# Nanobody design against a Shewanella N-acetyltransferase

The target is an N-acetyltransferase from Shewanella, and the sequence used here may cover just one domain. The binding site combines a β-strand, a neighboring helix and the adjoining loops.

Target sequence: MSSIQTQSKPYLFITINDDQVDFTSTFVPDNLRGQGFAEKLVRYGLSWAKAANLEVKASCWYVQKFL

Starting nanobody (VHH): QVQLVESGGGLVQAGGSLRLSCAASGRTDSINFMGWFRQAQGKEREFVATILVDVGILYYTNSVKGRFTISRDDATNTVYLQMNSLKPEDTAIYYCAANVASEGPRVNRPYRYNYWGQGTQVTVSS

Predicted complex (target, then binder):
């Protein structure tokens, strides 16, 4: 039951190294795809990195589209 | 107004695994982000990982990338730290911490966290 709850949410993974962040992966459950959740998460994360004055790197190919 | 209770620490050989738990109680609806710091003897408390509770963004320090995984059980307000491929340099007291004051950009800074657990010792032998 708990795995169903964790699968019900999109996730964005970020690693922090000093003044740099790496957006490493983005996950959206299959039943939630096509609704803009990945875009909302990436926009939130990029806004956070800008507010924190951090250099952004994107290992995640999806995030690269927004850079 | 928020209480944090850690569990799961212990002694493990290098390469082994441990899973830490942090149960939050009290005014948990006000938690913005919740996560883990650690402090090795003679060193400053350092950031390990945190989760932005309502949004689903997972933050990690670079040195634990690929080895540690933070997760949350929404039903129980419990945050977990799964620690794999443990190294002797991971030896530390691990503290659970929560931010309830306001959202802000620097989730990896101890001063952003209003509530702290008592800590749980993790010892990784070589």
């Amino acid at each position: 039951m708990s795995s169903i709850q964790t699968q019900s949410k999109p996730y964005l993974f970020i690693t922090i190294n000093d003044d740099q962040v790496d957006f490493t992966s983005t996950f959206v459950p299959d039943n939630l795809r096509g609704q803009g959740f990945a875009e909302k998460l990436v926009r939130y994360g990029l806004s956070w990195a800008k507010a924190a004055n951090l250099e952004v790197k994107a290992s995640c190919w999806y995030v690269q589209k927004f850079l | 107004q928020v209480q944090l209770v850690e569990s799961g620490g212990g002694l493990v050989q290098a390469g082994g695994s441990l899973r830490l738990s942090c149960a939050a109680s009290g005014r948990t609806d006000s938690i913005n982000f919740m996560g883990w710091f650690r402090q090795a003897q003679g060193k400053e408390r350092e950031f390990v990982a945190t989760i932005l509770v309502d949004v689903g963004i997972l933050y990690y320090t670079n040195s634990v990338k690929g080895r540690f995984t933070i997760s949350r059980d929404d039903a129980t307000n419990t945050v977990y730290l799964q620690m794999n491929s443990l190294k002797p340099e991971d030896t530390a007291i691990y503290y659970c911490a929560a931010n309830v004051a306001s959202e802000g950009p620097r989730v990896n800074r101890p001063y952003r966290y209003n509530y702290w657990g008592q800590g749980t010792q993790v010892t990784v032998s070589s």

Numbering runs sequentially along each chain rather than following an antibody scheme. All structures and binding effects here are computed and would need testing at the bench.

In the starting model, the binder's CDR2 and the framework just after it run alongside the target strand, making backbone hydrogen bonds to L12, I14 and I16. CDR3 reaches the target helix at W48 and A52. Each candidate mutates the baseline, meaning the best design so far, and is compared with it.

## 1. V55T+I57G

Both mutations fall in CDR2. Binder V55 rests on target Y44, while I57 sits between strand and helix against L12, I14 and Y44. Flagging V55T+I57G as probably far looser than the baseline.

The model gives no reliable bound structure, and the baseline stays. Glycine removes a hydrophobic side chain and threonine adds a hydroxyl beside an aromatic ring, so either could weaken the packing.

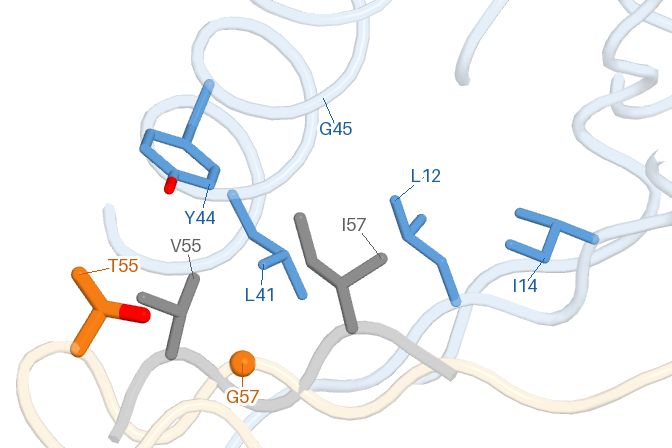
V55T+I57G near target L12, I14 and Y44, with old side chains in gray, new ones in orange and target residues in blue. Here and below, any dashes link polar atoms that lie close in one sampled model; the text follows the consensus of the predictions, so the two can differ.

## 2. V55I+L58I

Binder V55 touches target Y44. L58, also in CDR2, lies on Y11 and F13 and pairs its backbone with L12 and I14. The likely effect of V55I+L58I is that binding gets weaker.

Both isoleucines keep the same partners, so the contacts do not explain the drop. Added bulk at 55 or branching closer to the backbone at 58 may fit less comfortably. Neither is kept.

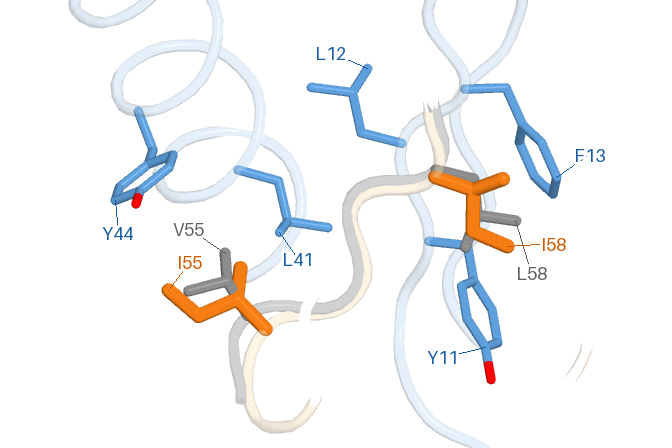
V55I+L58I beside target Y11, F13 and Y44.

## 3. L52G+N108L

Binder L52 in CDR2 leans on target Y44, and N108 in CDR3 contacts I16. From what the model says, L52G+N108L likely diminishes binding sharply.

No dependable pose emerges, and the pair is discarded. Glycine may deprive Y44 of a partner and loosen CDR2, while leucine takes a polar group out of CDR3. Their effects cannot be separated here.

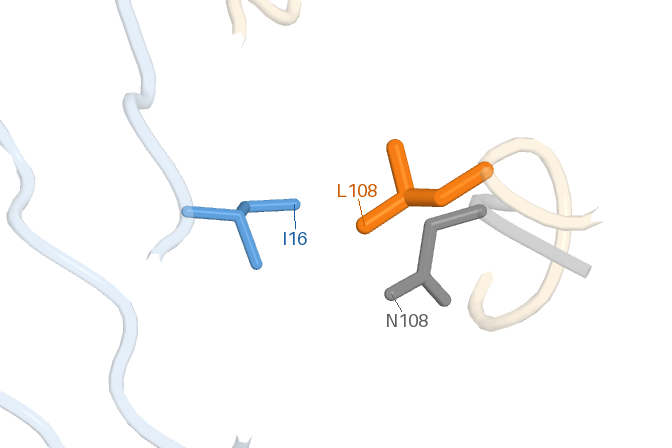
N108L next to target I16.

## 4. I57V+V107L

Binder I57 nestles against target L12, I14 and Y44, whereas V107 in CDR3 only grazes I16 and W48. Carrying I57V+V107L, the binder is predicted to interact far more weakly than the baseline does.

Although both mutations are conservative, the model cannot place the binder with confidence. Valine may underfill the space at 57, or leucine may crowd CDR3. The baseline is unchanged.

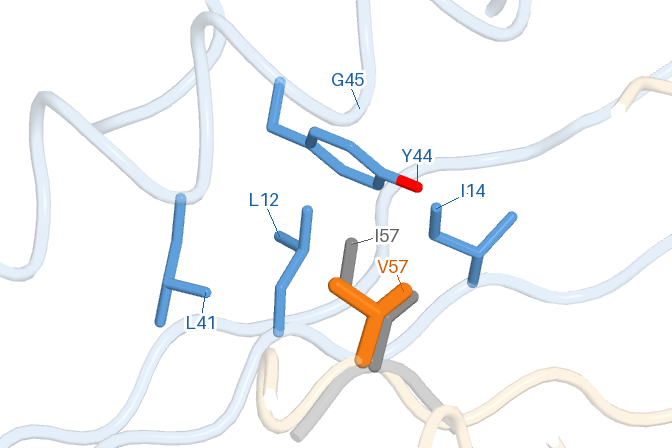
I57V among target L12, I14, L41 and Y44.

## 5. L58N

Binder L58 covers the rings of target Y11 and F13, with its backbone bonded to L12 and I14. Flagging L58N as probably much looser than the baseline.

The complex has no trustworthy geometry, so leucine stays. Asparagine is similar in size but polar, which suggests that these rings need a hydrophobic partner. It also favors β-strands less and may destabilize the backbone pairing.

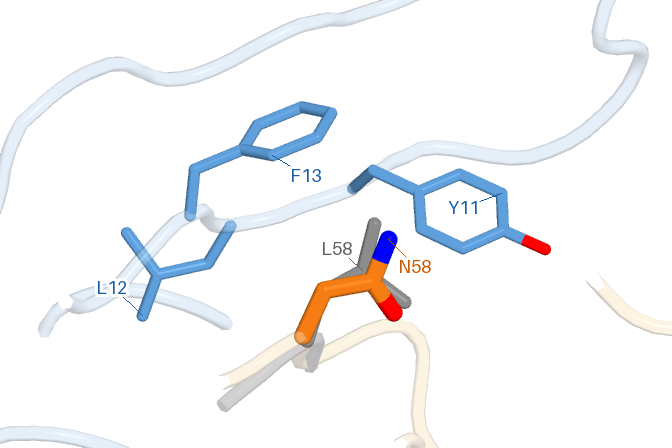
L58N alongside target Y11, L12 and F13.

## 6. I57W

This candidate puts tryptophan in place of binder I57, which contacts target L12, I14 and Y44. The likely effect of I57W is that binding gets much weaker.

The model finds no convincing arrangement, and isoleucine is retained. Tryptophan is hydrophobic too, but its broad, rigid ring is probably too large for the groove between strand and helix.

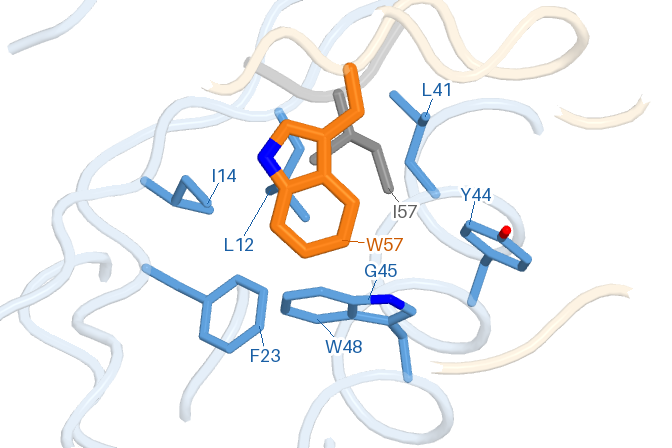
I57W surrounded by target L12, I14, F23, Y44 and W48.

## 7. Y59Q+G104S

Binder Y59 in CDR2 spans target I14, I16 and W48. G104 in CDR3 has no lasting contact with the target. From what the model says, Y59Q+G104S likely reduces binding by a wide margin.

The binder's placement becomes uncertain, and the pair is dropped. Losing an aromatic ring on a hydrophobic patch is a plausible cause, though serine could also restrict the shape of CDR3.

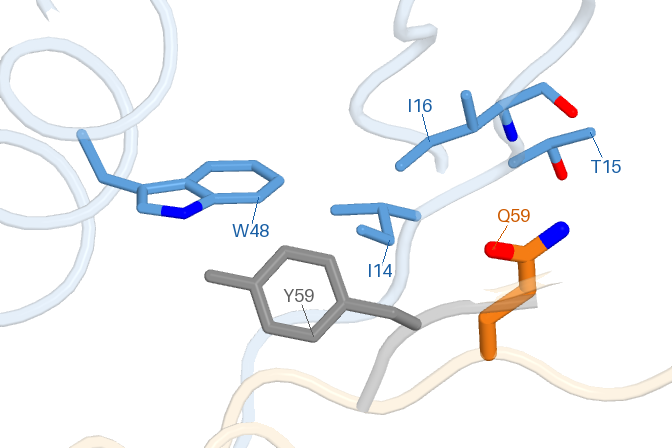
Y59Q facing target I14, I16 and W48.

## 8. G56I

Binder G56 in CDR2 makes a backbone hydrogen bond to target L12. With G56I, the modelled interaction is weaker than the baseline's.

Isoleucine preserves that bond and adds packing against target K9 and Y11, so the contacts alone do not account for the loss. Glycine may allow a backbone conformation that a β-branched residue strains. G56 stays.

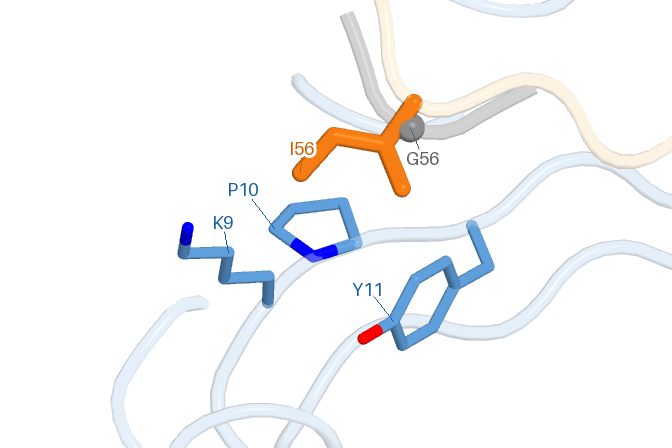
G56I near target K9, P10 and Y11.

## 9. E103T

Binder E103 lies in CDR3 and makes no steady contact with the target. Flagging E103T as probably indistinguishable from the baseline in binding.

Threonine does not engage the target either, which suggests that this position and its negative charge matter little to the interface. The baseline keeps glutamate.

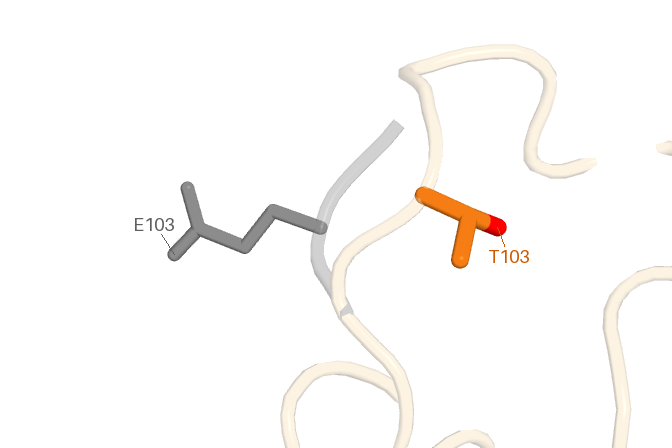
E103T, with the old binder laid onto the new pose and no target residue close enough to draw.

## 10. P105L+N108H

In CDR3, binder P105 sits on target W48 and A52 and hydrogen-bonds to W48 through its backbone. N108 touches I16. The likely effect of P105L+N108H is that binding gets stronger.

L105 now lies over target A51 and A52, and the bond to W48 passes to the backbone of binder G104. H108 keeps I16 and adds a hydrogen bond to the backbone of target D18. Binder R106 also reaches target L54, while binder N62 loses touch with N17.

Leucine may suit the flat surface left by the small alanines, and histidine offers both a ring for packing and a polar group. Neither can be credited alone, and the pair becomes the baseline.

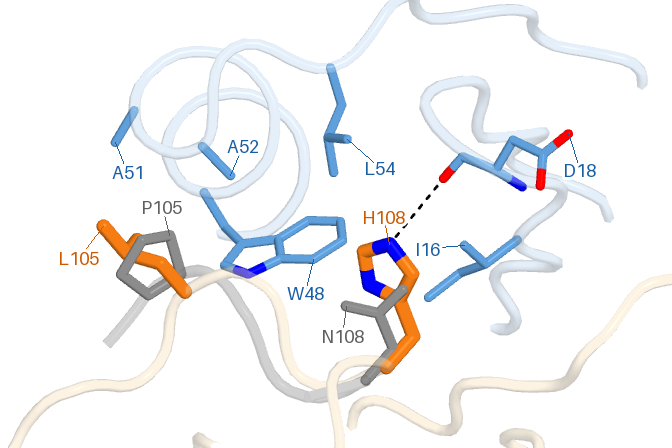
P105L+N108H with target I16, D18, W48, A51, A52 and L54.

## 11. F33Y+Y59F

Binder F33 in CDR1 has no persistent target contact, while Y59 lies against target I14, I16 and W48. From what the model says, F33Y+Y59F likely enhances binding.

F59 keeps the same partners, Y33 still does not engage the target, and binder R106 gains a hydrogen bond to the backbone of target N53. Removing a hydroxyl from a hydrophobic patch may make it easier to bury, but an indirect effect of Y33 is also possible. Both mutations are carried forward.

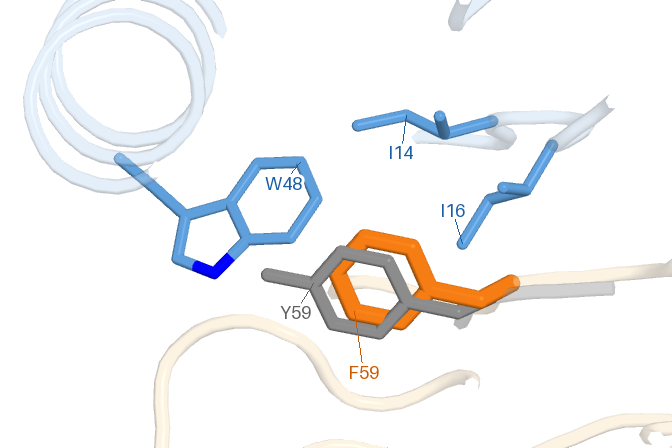
Y59F against target I14, I16 and W48.

## 12. G56S+F59S

Binder G56 pairs with the backbone of target L12, and F59 covers I14, I16 and W48. Carrying G56S+F59S, the binder is expected to hold the target far more weakly than the baseline does.

S56 keeps its backbone bond, touches target Y11 and hydrogen-bonds to the backbone of P10. S59, however, reaches only I14, and binder N62 trades its backbone bond with I16 for a hydrogen bond to T15. The new polar contacts probably cannot replace the lost ring, and serine may also strain position 56. The pair is set aside.

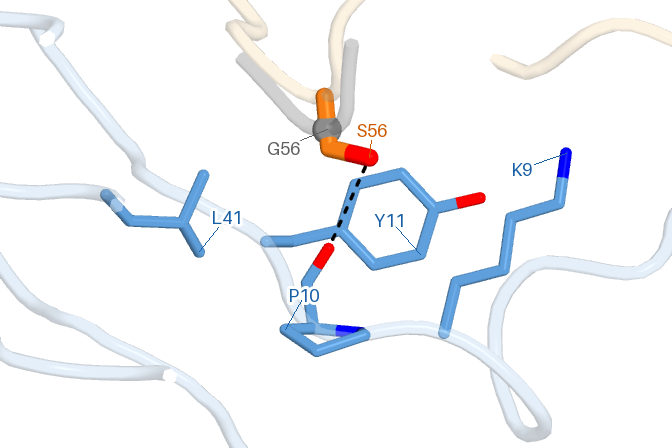
G56S close to target K9, P10, Y11 and L41.

## 13. I57P+L105R

Binder I57 contacts target L12, I14 and Y44. In the current baseline, L105 lies on A51 and A52 and bonds to W48 through its backbone. Flagging I57P+L105R as probably far looser than the baseline.

P57 retains only Y44. R105 touches W48 and A52 but loses A51 and the hydrogen bond, and the salt bridge from binder R109 to target D19 disappears. Proline likely underfills the groove and distorts the strand, while arginine brings charge to a nonpolar surface. Neither is adopted.

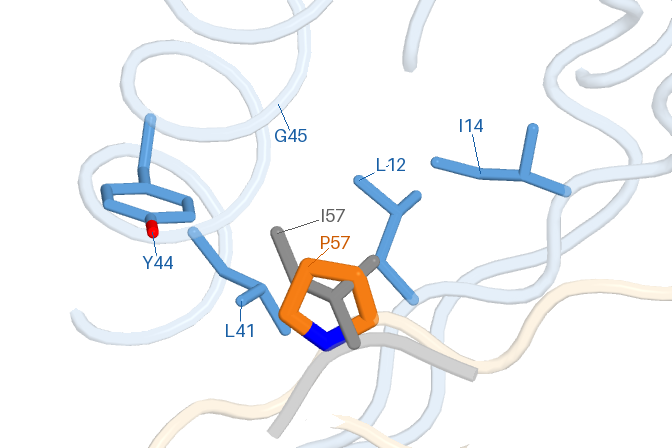
I57P by target L12, I14 and Y44.

## 14. R106K

Binder R106 in CDR3 forms a salt bridge with target D19, hydrogen-bonds to the backbones of A52 and N53, and touches L54. The likely effect of R106K is that binding gets neither stronger nor weaker.

Lysine keeps the salt bridge and rests on A52, but gives up the hydrogen bonds and L54. Positive charge may therefore matter more here than arginine's extra bonds. The baseline retains R106.

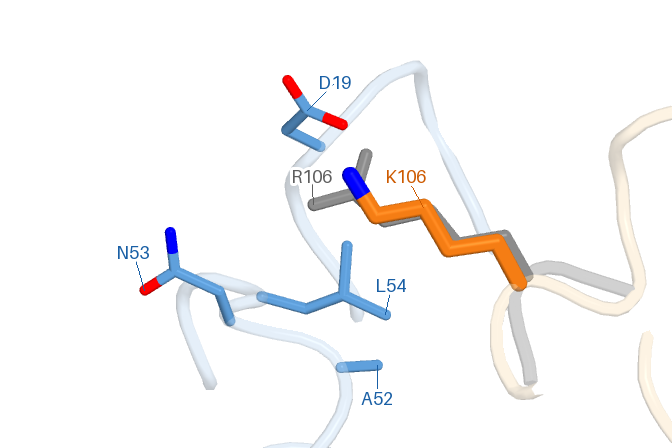
R106K near target D19, A52, N53 and L54.

## 15. R112E

Binder R112 in CDR3 has no stable contact with the target, and this mutation reverses its charge. From what the model says, R112E likely improves binding.

E112 also stays clear of the target. Binder H108 takes over the contact with target L54 from R106, and binder N62 loses its backbone bond to I16. These shifts do not clearly explain the gain, though a changed charge balance might help CDR3 settle. This candidate becomes the baseline.

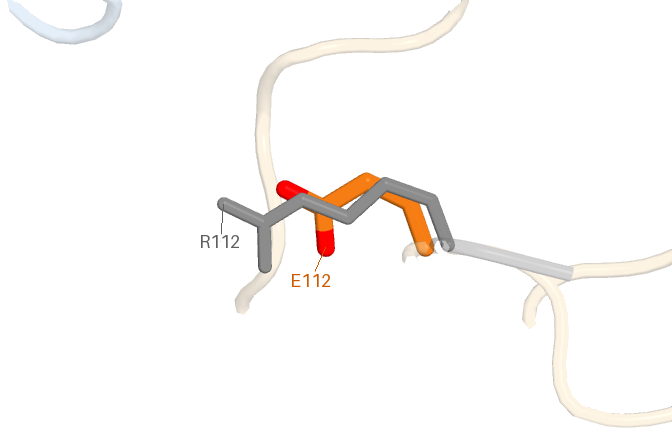
R112E, with no target residue near enough to draw.

## 16. L58Y

Binder L58 rests on target Y11 and F13 and pairs with the backbones of L12 and I14. With L58Y, the predicted interaction roughly matches the baseline's.

Tyrosine preserves all these contacts. Together with L58N, this suggests that the position needs a broad nonpolar surface, which either leucine or an aromatic ring can supply. Leucine stays.

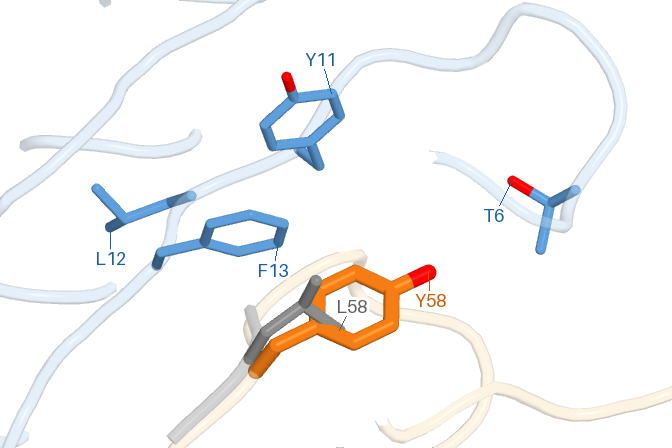
L58Y beside target T6, Y11, L12 and F13.

## Final design

The best design is candidate 15, which carries F33Y+Y59F+P105L+N108H+R112E. It has a confidently modelled interface and is predicted to bind far better than the starting nanobody.

Final sequence: QVQLVESGGGLVQAGGSLRLSCAASGRTDSINYMGWFRQAQGKEREFVATILVDVGILFYTNSVKGRFTISRDDATNTVYLQMNSLKPEDTAIYYCAANVASEGLRVHRPYEYNYWGQGTQVTVSS

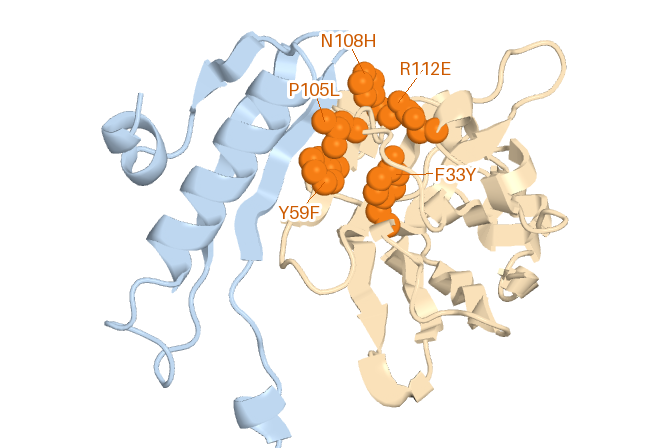
The final complex, with the target in pale blue, the binder in pale orange and side chains that differ from the start as orange spheres.

## What the target wants

The predictions favor a binder that extends the target's β-sheet, with binder G56, L58 and Y60 pairing along target L12, I14 and I16. Hydrophobic side chains of matching size surround this pairing: V55 on target Y44, I57 between strand and helix, leucine or tyrosine at 58 over Y11 and F13, and F59 across I14, I16 and W48. Binder D74 adds a salt bridge to target K9.

In CDR3, they favor L105 on the helix together with H108 near target I16, D18 and L54. Positive side chains complement the target's acidic loop, with arginine or lysine at 106 meeting D19 and R109 meeting D18 and D19. Glutamate is preferred to arginine at 112, apparently for an indirect reason.

The predictions argue against a bulky residue at 56, tryptophan at 57 and asparagine at 58. Shrinking 57 or putting a nonaromatic polar residue at 59 also looks unfavorable, although those mutations appear only in pairs.